# Designing a minibinder for a DUF3168 protein

How can a small protein grip a surface that mixes aromatic rings, aliphatic carbon and charged groups? Covering nonpolar atoms usually helps, while taking a charge out of water is costly unless it finds a partner. That is the problem at this largely β-strand site on a DUF3168 domain-containing protein from Eggerthellaceae.

Target sequence: MTNPRVEHEDVAARVFATLETLVAGFSEIKGCEYEHAPTEAPSLPCVTMQTLGGDPIEKRYLDGSRIAAYRFSLQLRQQTEDDQGRLDARSLLERLASEVERAAIDLGAGRASWGVSSDTLPSRIESTEGYADWRTELTLKYRTNL

Starting binder: MKIKAFFPPKSEGGEAIVTLEVDADFFEGVEDPEDLNEKIRKLYNKSKEIFEENRDEIKEEFGVDLKILAIGFDEEDGIPTIDFLAKAV

In silico complex, binder last:
């Protein structure tokens, strides 16, 4: 059995690299970070990718190949806004998630992408002191031979 | 025979999973020869035969012919299954 920690180590970096490229096409987004969300105003709005838990291997085959699932979230942090600002932020995250779903992600040799799907629609999560955070969750499925 | 739980080809290679429920007697007739390899070979051949017997139905479900890349065995709610990793041809 492949160690789940090792199976996803390289995949997360490759997904994040793709996300960085996509975010660069969005003038509304000031930054893109992994497992960290900034608090200073000039850095917002910022997108944060987080790796989510769950069983990384869905199916195993006699030849040793496997179907794997890498689960992650996208979080958009904005300064506190009026109603229109909040609607715009939700829409922005929806558009970014759609681009991630359509993206071709280079998973390297020995893996074949089965695509990214959204597990949730963007929703507001509880935020601290003067920020609003929006989050959506996604899954990348892929075949791996090692 | 019921075709269950398949993943539509969304991959670059047109890969999918074809899951077929089998009766418990699917594993009968495979004796324990000290040759584990022989047992695996027999199950592999039986699985290929079942795939071929259902090829037309599988094609209707996926809209395209598939070839087997790999075979696995699993269980859903106590019902044994053959899980085929397959690719569009």
């Amino acid at each position: 059995m492949t160690n789940p920690r090792v199976e996803h180590e390289d995949v997360a970096a490759r997904v994040f690299a793709t996300l960085e490229t996509l975010v660069a096409g969005f003038s509304e987004i000031k930054g893109c970070e992994y497992e960290h969300a900034p608090t200073e105003a000039p850095s917002l709005p910022c997108v944060t990718m987080q790796t989510l838990g769950g069983d990384p291997i869905e199916k195993r085959y006699l030849d040793g190949s496997r179907i794997a699932a890498y689960r992650f979230s996208l979080q958009l942090r904005q300064q506190t806004e009026d109603d229109q600002g909040r609607l715009d932020a939700r829409s922005l995250l929806e558009r970014l998630a759609s681009e991630v779903e359509r993206a071709a992600i280079d998973l390297g040799a020995g893996r074949a992408s089965w695509g990214v799907s959204s597990d949730t629609l963007p929703s507001r999560i509880e935020s601290t002191e003067g920020y609003a955070d929006w989050r959506t969750e996604l899954t990348l499925k892929y075949r791996t031979n090692l | 025979m019921k075709i269950k739980a398949f993943f539509p080809p969304k991959s670059e290679g047109g890969e999918a999973i074809v899951t077929l429920e089998v009766d418990a007697d699917f594993f009968e007739g495979v004796e324990d020869p000290e040759d584990l390899n022989e047992k695996i070979r027999k199950l592999y051949n039986k699985s290929k035969e079942i795939f071929e017997e259902n090829r037309d139905e599988i094609k209707e479900e996926f809209g395209v012919d598939l070839k087997i890349l790999a075979i696995g065995f699993d269980e859903e709610d106590g019902i044994p299954t053959i899980d085929f990793l397959a690719k569009a041809v």

All structures and outcomes here are computed by a model, and none is confirmed by experiment. Mutations are always in the binder, and each round is compared with the working design, the best so far.

## Round 1

What does Y44K do in helix 1?

By the model, binding becomes more likely, and the mutation is kept. Tyr44 has no stable contact with the target, whereas Lys44 rests against target Leu62. Its flexible carbon chain may reach the leucine more easily than a rigid ring.

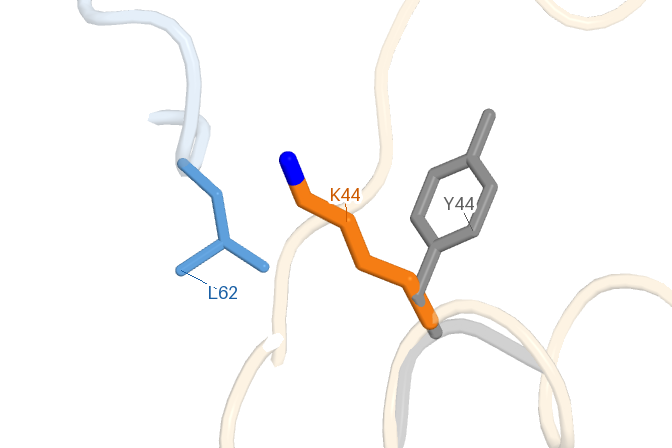
Y44K beside Leu62, with the old side chain gray, the new one orange and the target blue. Dashes in these pictures mark polar contacts in a single prediction; the text counts only contacts that most of the models share.

## Round 2

How do E15D in strand 2 and F73N in strand 3 fare?

The model finds this variant far less likely to bind and cannot place it reliably. Binder Glu15 had a hydrogen bond to target Trp114 and a salt bridge to target Arg143, while Phe73 covered target Leu62. Shorter reach or lost nonpolar packing could be responsible.

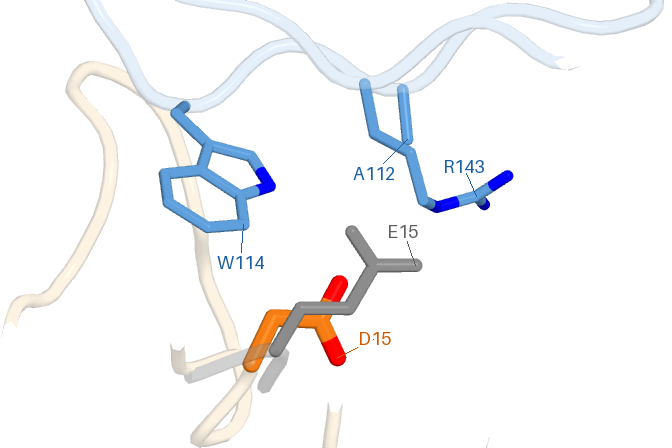
E15D overlaid on the earlier pose, near target Trp114 and Arg143.

## Round 3

What follows from A70L and D74E, both in strand 3?

Predicted binding is less likely. Leu70 keeps alanine's contact with target Tyr61 but also meets Asp63, perhaps an awkward neighbor for a hydrocarbon. Position 74 trades its salt bridge with target Lys59 for a hydrogen bond to the Arg60 backbone. Neither mutation can be singled out.

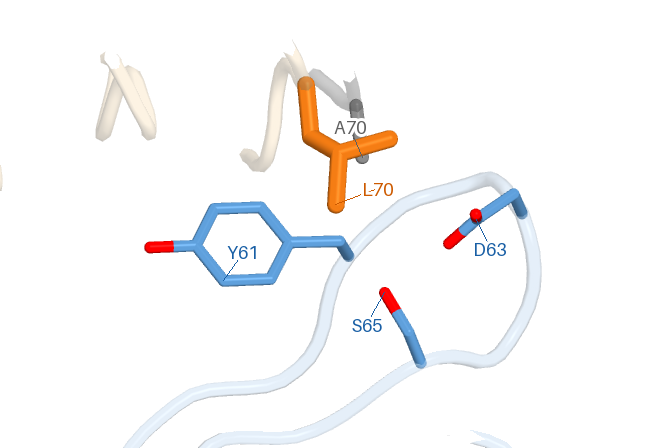
A70L with target Tyr61, Asp63 and Ser65.

## Round 4

How does strand 3 respond to I71F and G72W?

Binding is far less likely in the model, and the pose is uncertain. Binder Ile71 had shared a backbone hydrogen bond with target Leu62, with Gly72 grazing target Arg60 and Tyr61. Added bulk may disrupt that close approach.

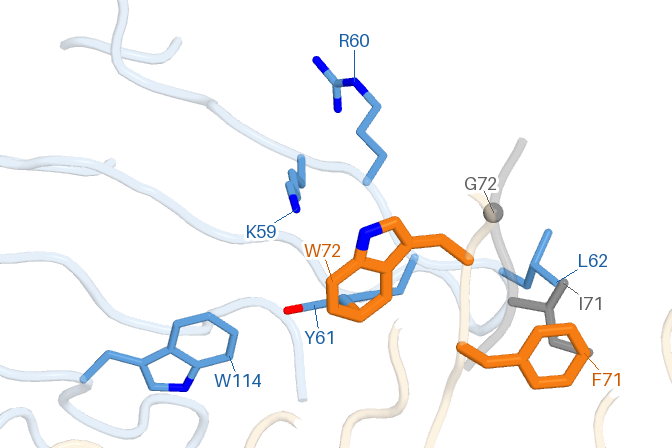
I71F and G72W near target Arg60, Tyr61 and Leu62.

## Round 5

What happens with E61Q in helix 1 and D83N in strand 4?

The pair is more likely to bind, by the model, and joins the working design. Binder position 61 has no lasting contact before or after. Asn83 still lies against target Lys59 but loses aspartate's salt bridge, so the contacts do not explain the gain.

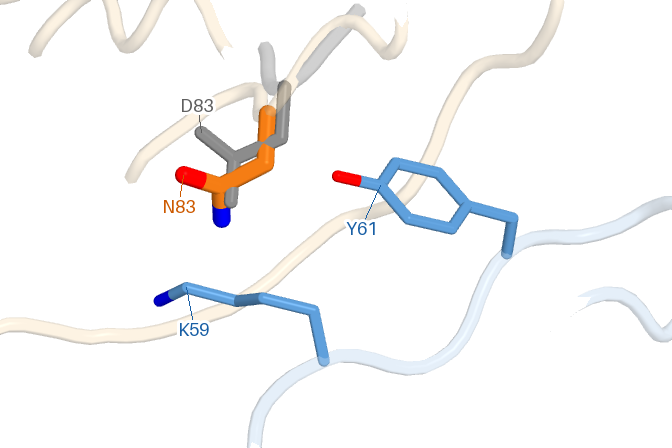
D83N beside target Lys59 and Tyr61.

## Round 6

What is the effect of D74I in strand 3?

It makes predicted binding far less likely, with no dependable pose. Binder Asp74 had a salt bridge with target Lys59. The position may need a polar side chain, whether or not that particular bridge matters.

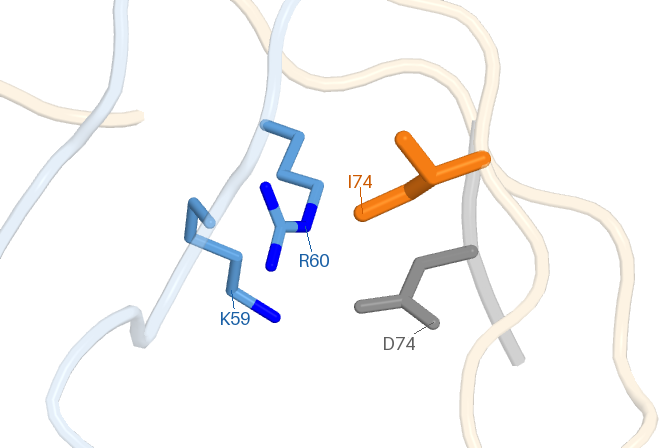
D74I overlaid on the earlier pose, near target Lys59 and Arg60.

## Round 7

Where do the loop mutation P9V and the strand mutation N83I lead?

The model rates the variant less likely to bind. Position 9 only brushes target Trp114 either way. Ile83 adds target Tyr61 to its Lys59 contact, but binder Lys10 loses a hydrogen bond to the backbone of target Arg102. Removing proline may loosen the loop, though either mutation could be at fault.

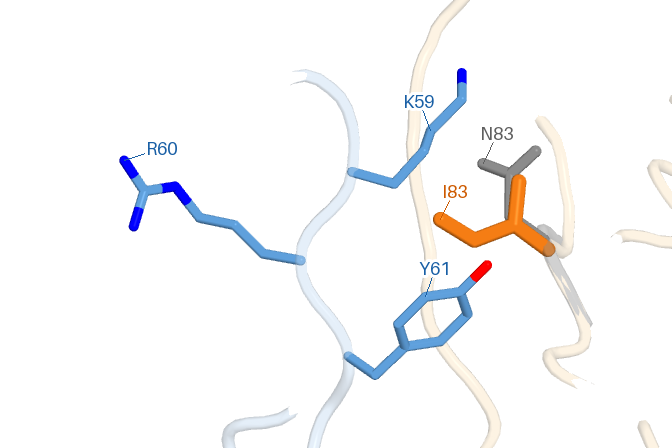
N83I with target Lys59, Arg60 and Tyr61.

## Round 8

What about I17F in strand 2 with F73I in strand 3?

Together they are far less likely to bind, by the model, which settles on no reliable arrangement. Ile17 had touched target Trp114, and Phe73 target Leu62. Both replacements remain hydrophobic, suggesting that shape matters at one or both positions.

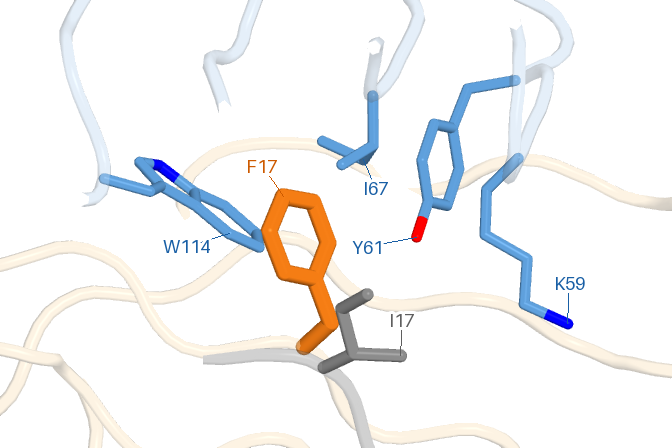
I17F overlaid on the earlier pose, near target Tyr61, Ile67 and Trp114.

## Round 9

What comes of F6Y in strand 1 and T81V in strand 4?

Modelled binding becomes more likely, and both are carried forward. Tyr6 keeps phenylalanine's contact with target Trp114 and also reaches Lys141, while position 81 still has no steady partner. Binder Asn83 gains contact with target Tyr61, and binder Asp74 loses its salt bridge. Tyr6 is a plausible contributor, but its effect is not isolated.

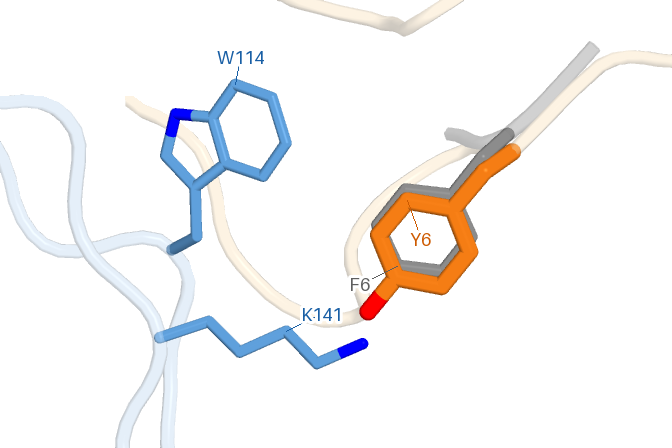
F6Y beside target Trp114 and Lys141.

## Round 10

How does Y6K compare?

With lysine, the design is predicted to be far less likely to bind. Position 6 lets go of target Trp114 and Lys141, perhaps through loss of the ring and repulsion between like charges. Binder Lys10 also loses its hold on target Arg102 and Ala103.

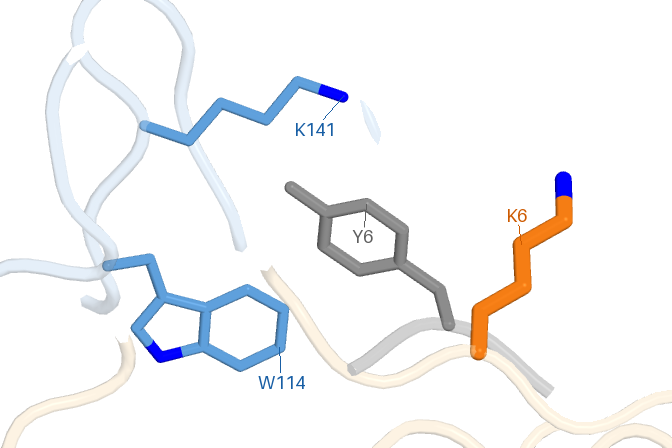
Y6K with target Trp114 and Lys141.

## Round 11

And Y6W, at the same position?

The model judges binding far less likely. Trp6 touches target Trp114 but misses Lys141. Being aromatic is evidently not enough, and tyrosine's size or hydroxyl may fit this spot better.

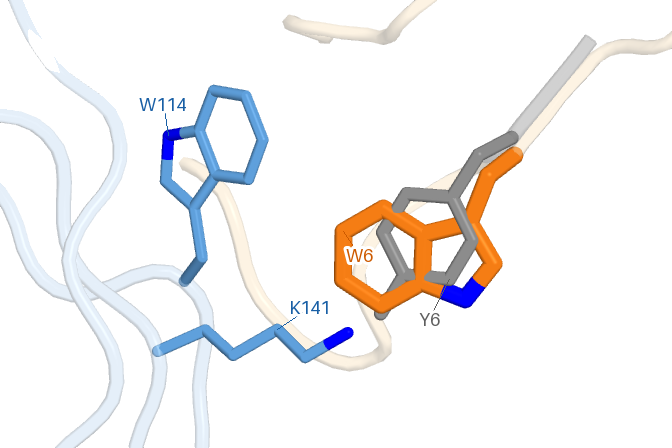
Y6W near target Trp114 and Lys141.

## Round 12

What does N83D, restoring the original strand 4 residue, do?

It leaves the design less likely to bind, by the model. Asp83 regains the salt bridge with target Lys59 but loses contact with target Tyr61. This isolates a preference for asparagine, possibly because the bridge does not repay the cost of partly burying a charge.

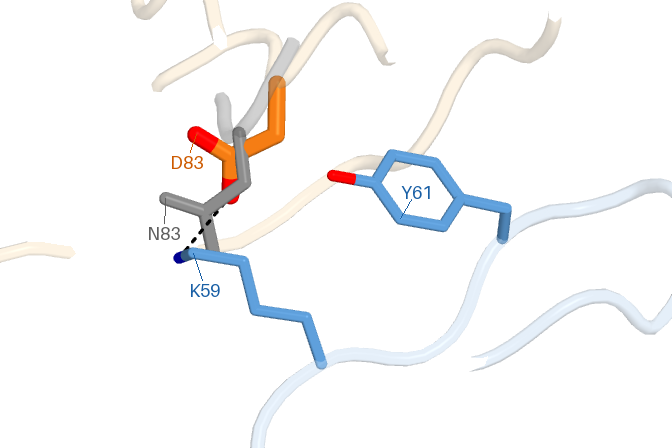
N83D beside target Lys59 and Tyr61.

## Round 13

How does the loop mutation K10G fare?

Binding is computed to be less likely. Gly10 preserves the backbone hydrogen bond with target Trp114. Gone are lysine's hydrogen bonds to the target backbone at Arg102 and Ala103 and its packing against Arg102 and Gly115, which probably anchor the loop.

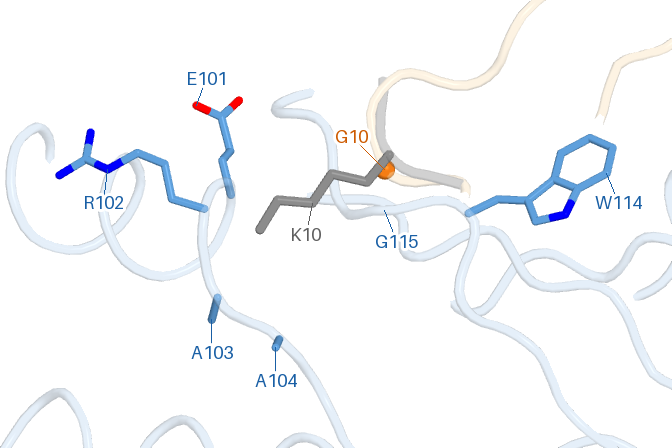
K10G with target Arg102, Ala103, Trp114 and Gly115.

## Round 14

What do A70I and N83I do in strands 3 and 4?

By the model, they make binding far less likely. Ile70 adds a contact with target Asp63, as leucine did, while Ile83 keeps asparagine's partners. Binder Glu15 stops packing against target Arg143. Crowding at 70 may shift the interface, and new salt bridges to target Lys59 do not compensate.

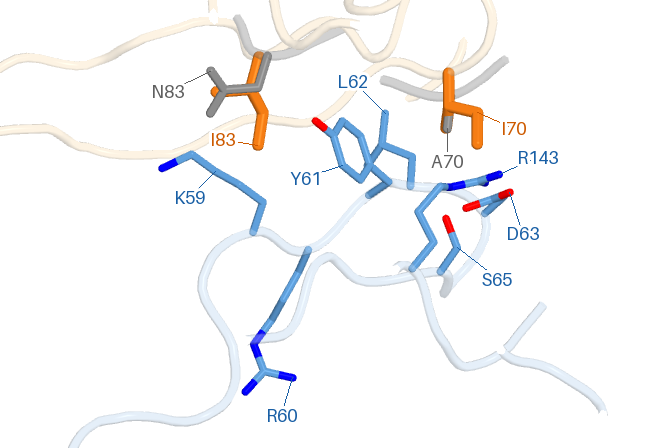
A70I and N83I near target Lys59, Tyr61, Asp63 and Arg143.

## Round 15

What if K10E in the loop accompanies A70L in strand 3?

This variant is far less likely to bind in the prediction. Glu10 loses lysine's hydrogen bonds and only skims the target, plausibly because a carboxylate cannot donate to backbone carbonyls. Leu70 again meets target Asp63 and may share the blame.

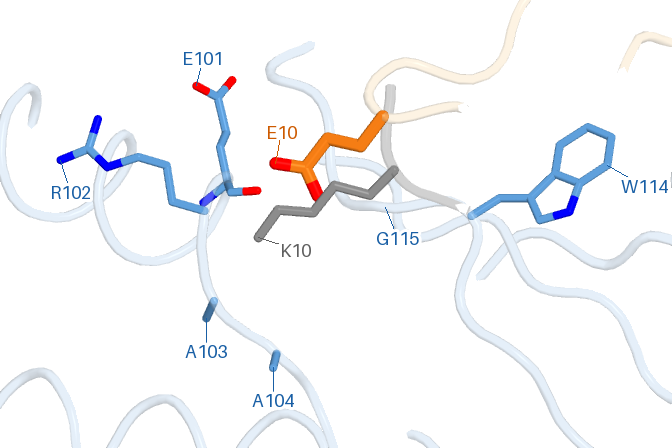
K10E with target Glu101, Arg102, Ala103 and Trp114.

## Round 16

How do E76Y in strand 3 and N83T in strand 4 turn out?

The model makes the pair far less likely to bind. Tyr76 hydrogen-bonds to target Lys59, which glutamate only grazed, but Thr83 loses target Tyr61. Binder Lys10 also drops its backbone bond with target Trp114, hinting at a wider shift.

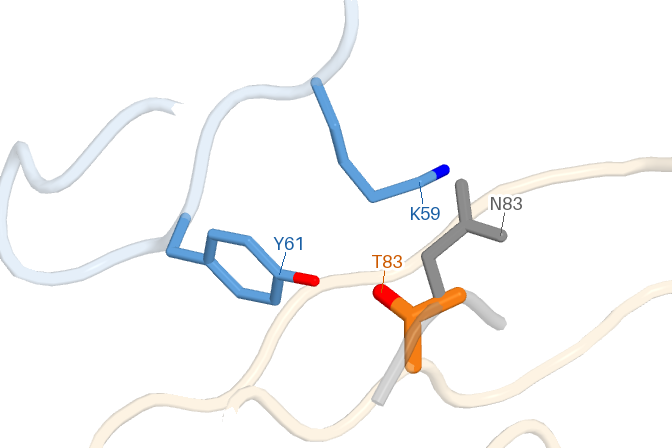
N83T beside target Lys59 and Tyr61.

## Round 17

What results from Y6L in strand 1 and P33I in a loop?

Predicted binding is far less likely. Leu6 holds neither target Trp114 nor Lys141, and binder Lys10 loses part of its hydrogen bonding. Position 33 makes no stable contact either way, although replacing proline could affect the fold.

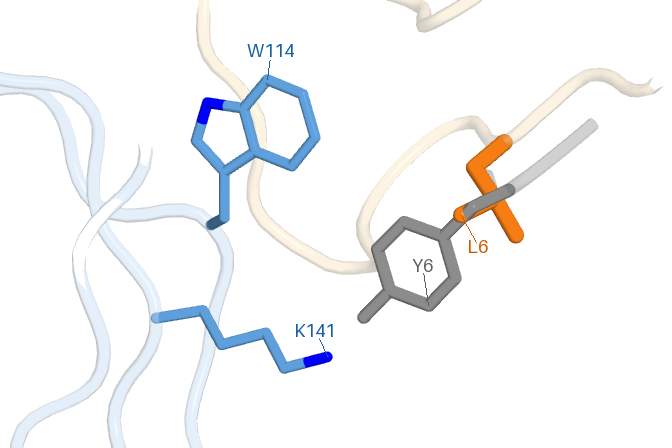
Y6L with target Trp114 and Lys141.

## Round 18

What of Y6E in strand 1 with E60K in helix 1?

The variant is far less likely to bind, according to the model. Glu6 forms a salt bridge with target Lys141 but leaves Trp114, while binder position 60 stays without a steady contact. Charge pairing seems a poor substitute for tyrosine's packing, though E60K may contribute.

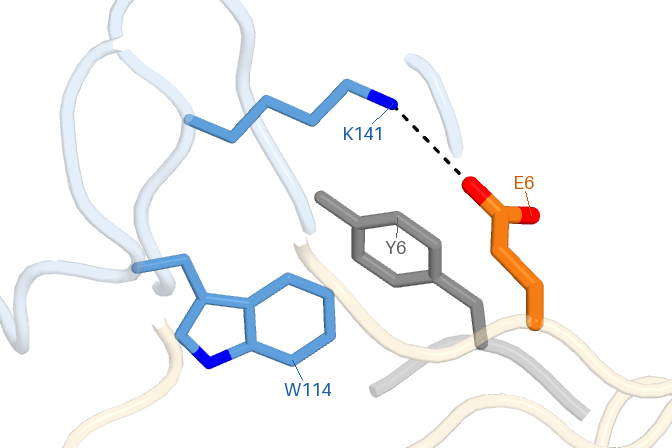
Y6E near target Trp114 and Lys141.

## Round 19

What happens with G72N and D74I in strand 3?

The model finds binding far less likely and offers no trustworthy pose. Gly72 had lightly touched target Arg60 and Tyr61, and Asp74 target Lys59. D74I alone was similarly damaging earlier, so little can be concluded about Asn72.

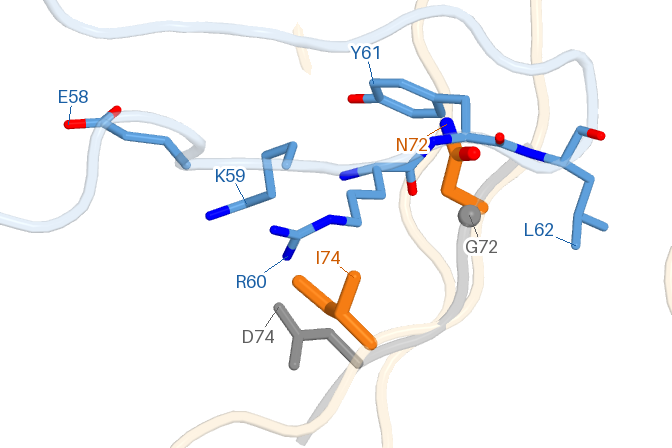
G72N and D74I overlaid on the earlier pose, near target Lys59, Arg60 and Tyr61.

## The final design

The best design comes from round 9 and carries F6Y, Y44K, E61Q, T81V and D83N. By the model, it is far more likely to bind than the starting binder, and its interface is confidently predicted.

Final sequence: MKIKAYFPPKSEGGEAIVTLEVDADFFEGVEDPEDLNEKIRKLKNKSKEIFEENRDEIKEQFGVDLKILAIGFDEEDGIPVINFLAKAV

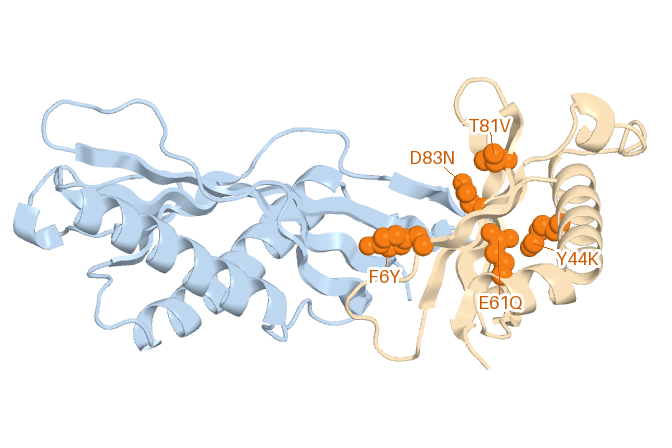
The final complex, with the target pale blue, the binder pale orange and the changed side chains as orange spheres.

## What this target wants

The predictions favor surrounding target Trp114 with binder Tyr6, Pro8, Glu15, Ile17 and Leu85. Tyrosine at 6 also spans to target Lys141, and glutamate at 15 pairs with target Arg143. Lysine at 10 ties the loop to the target backbone.

Around target Tyr61 and Leu62, they favor small residues at binder positions 70 and 72, a backbone hydrogen bond from Ile71, and packing from Phe73 and Lys44. The evidence for positions 15, 17 and 70–73 comes only from paired mutations. Single mutations support asparagine over aspartate at 83 and aspartate over isoleucine at 74.

The predictions argue against replacing Tyr6, removing the Lys10 side chain or adding bulk along strand 3. They also discourage trading packing for salt bridges, which repeatedly appear in variants modelled as less likely to bind.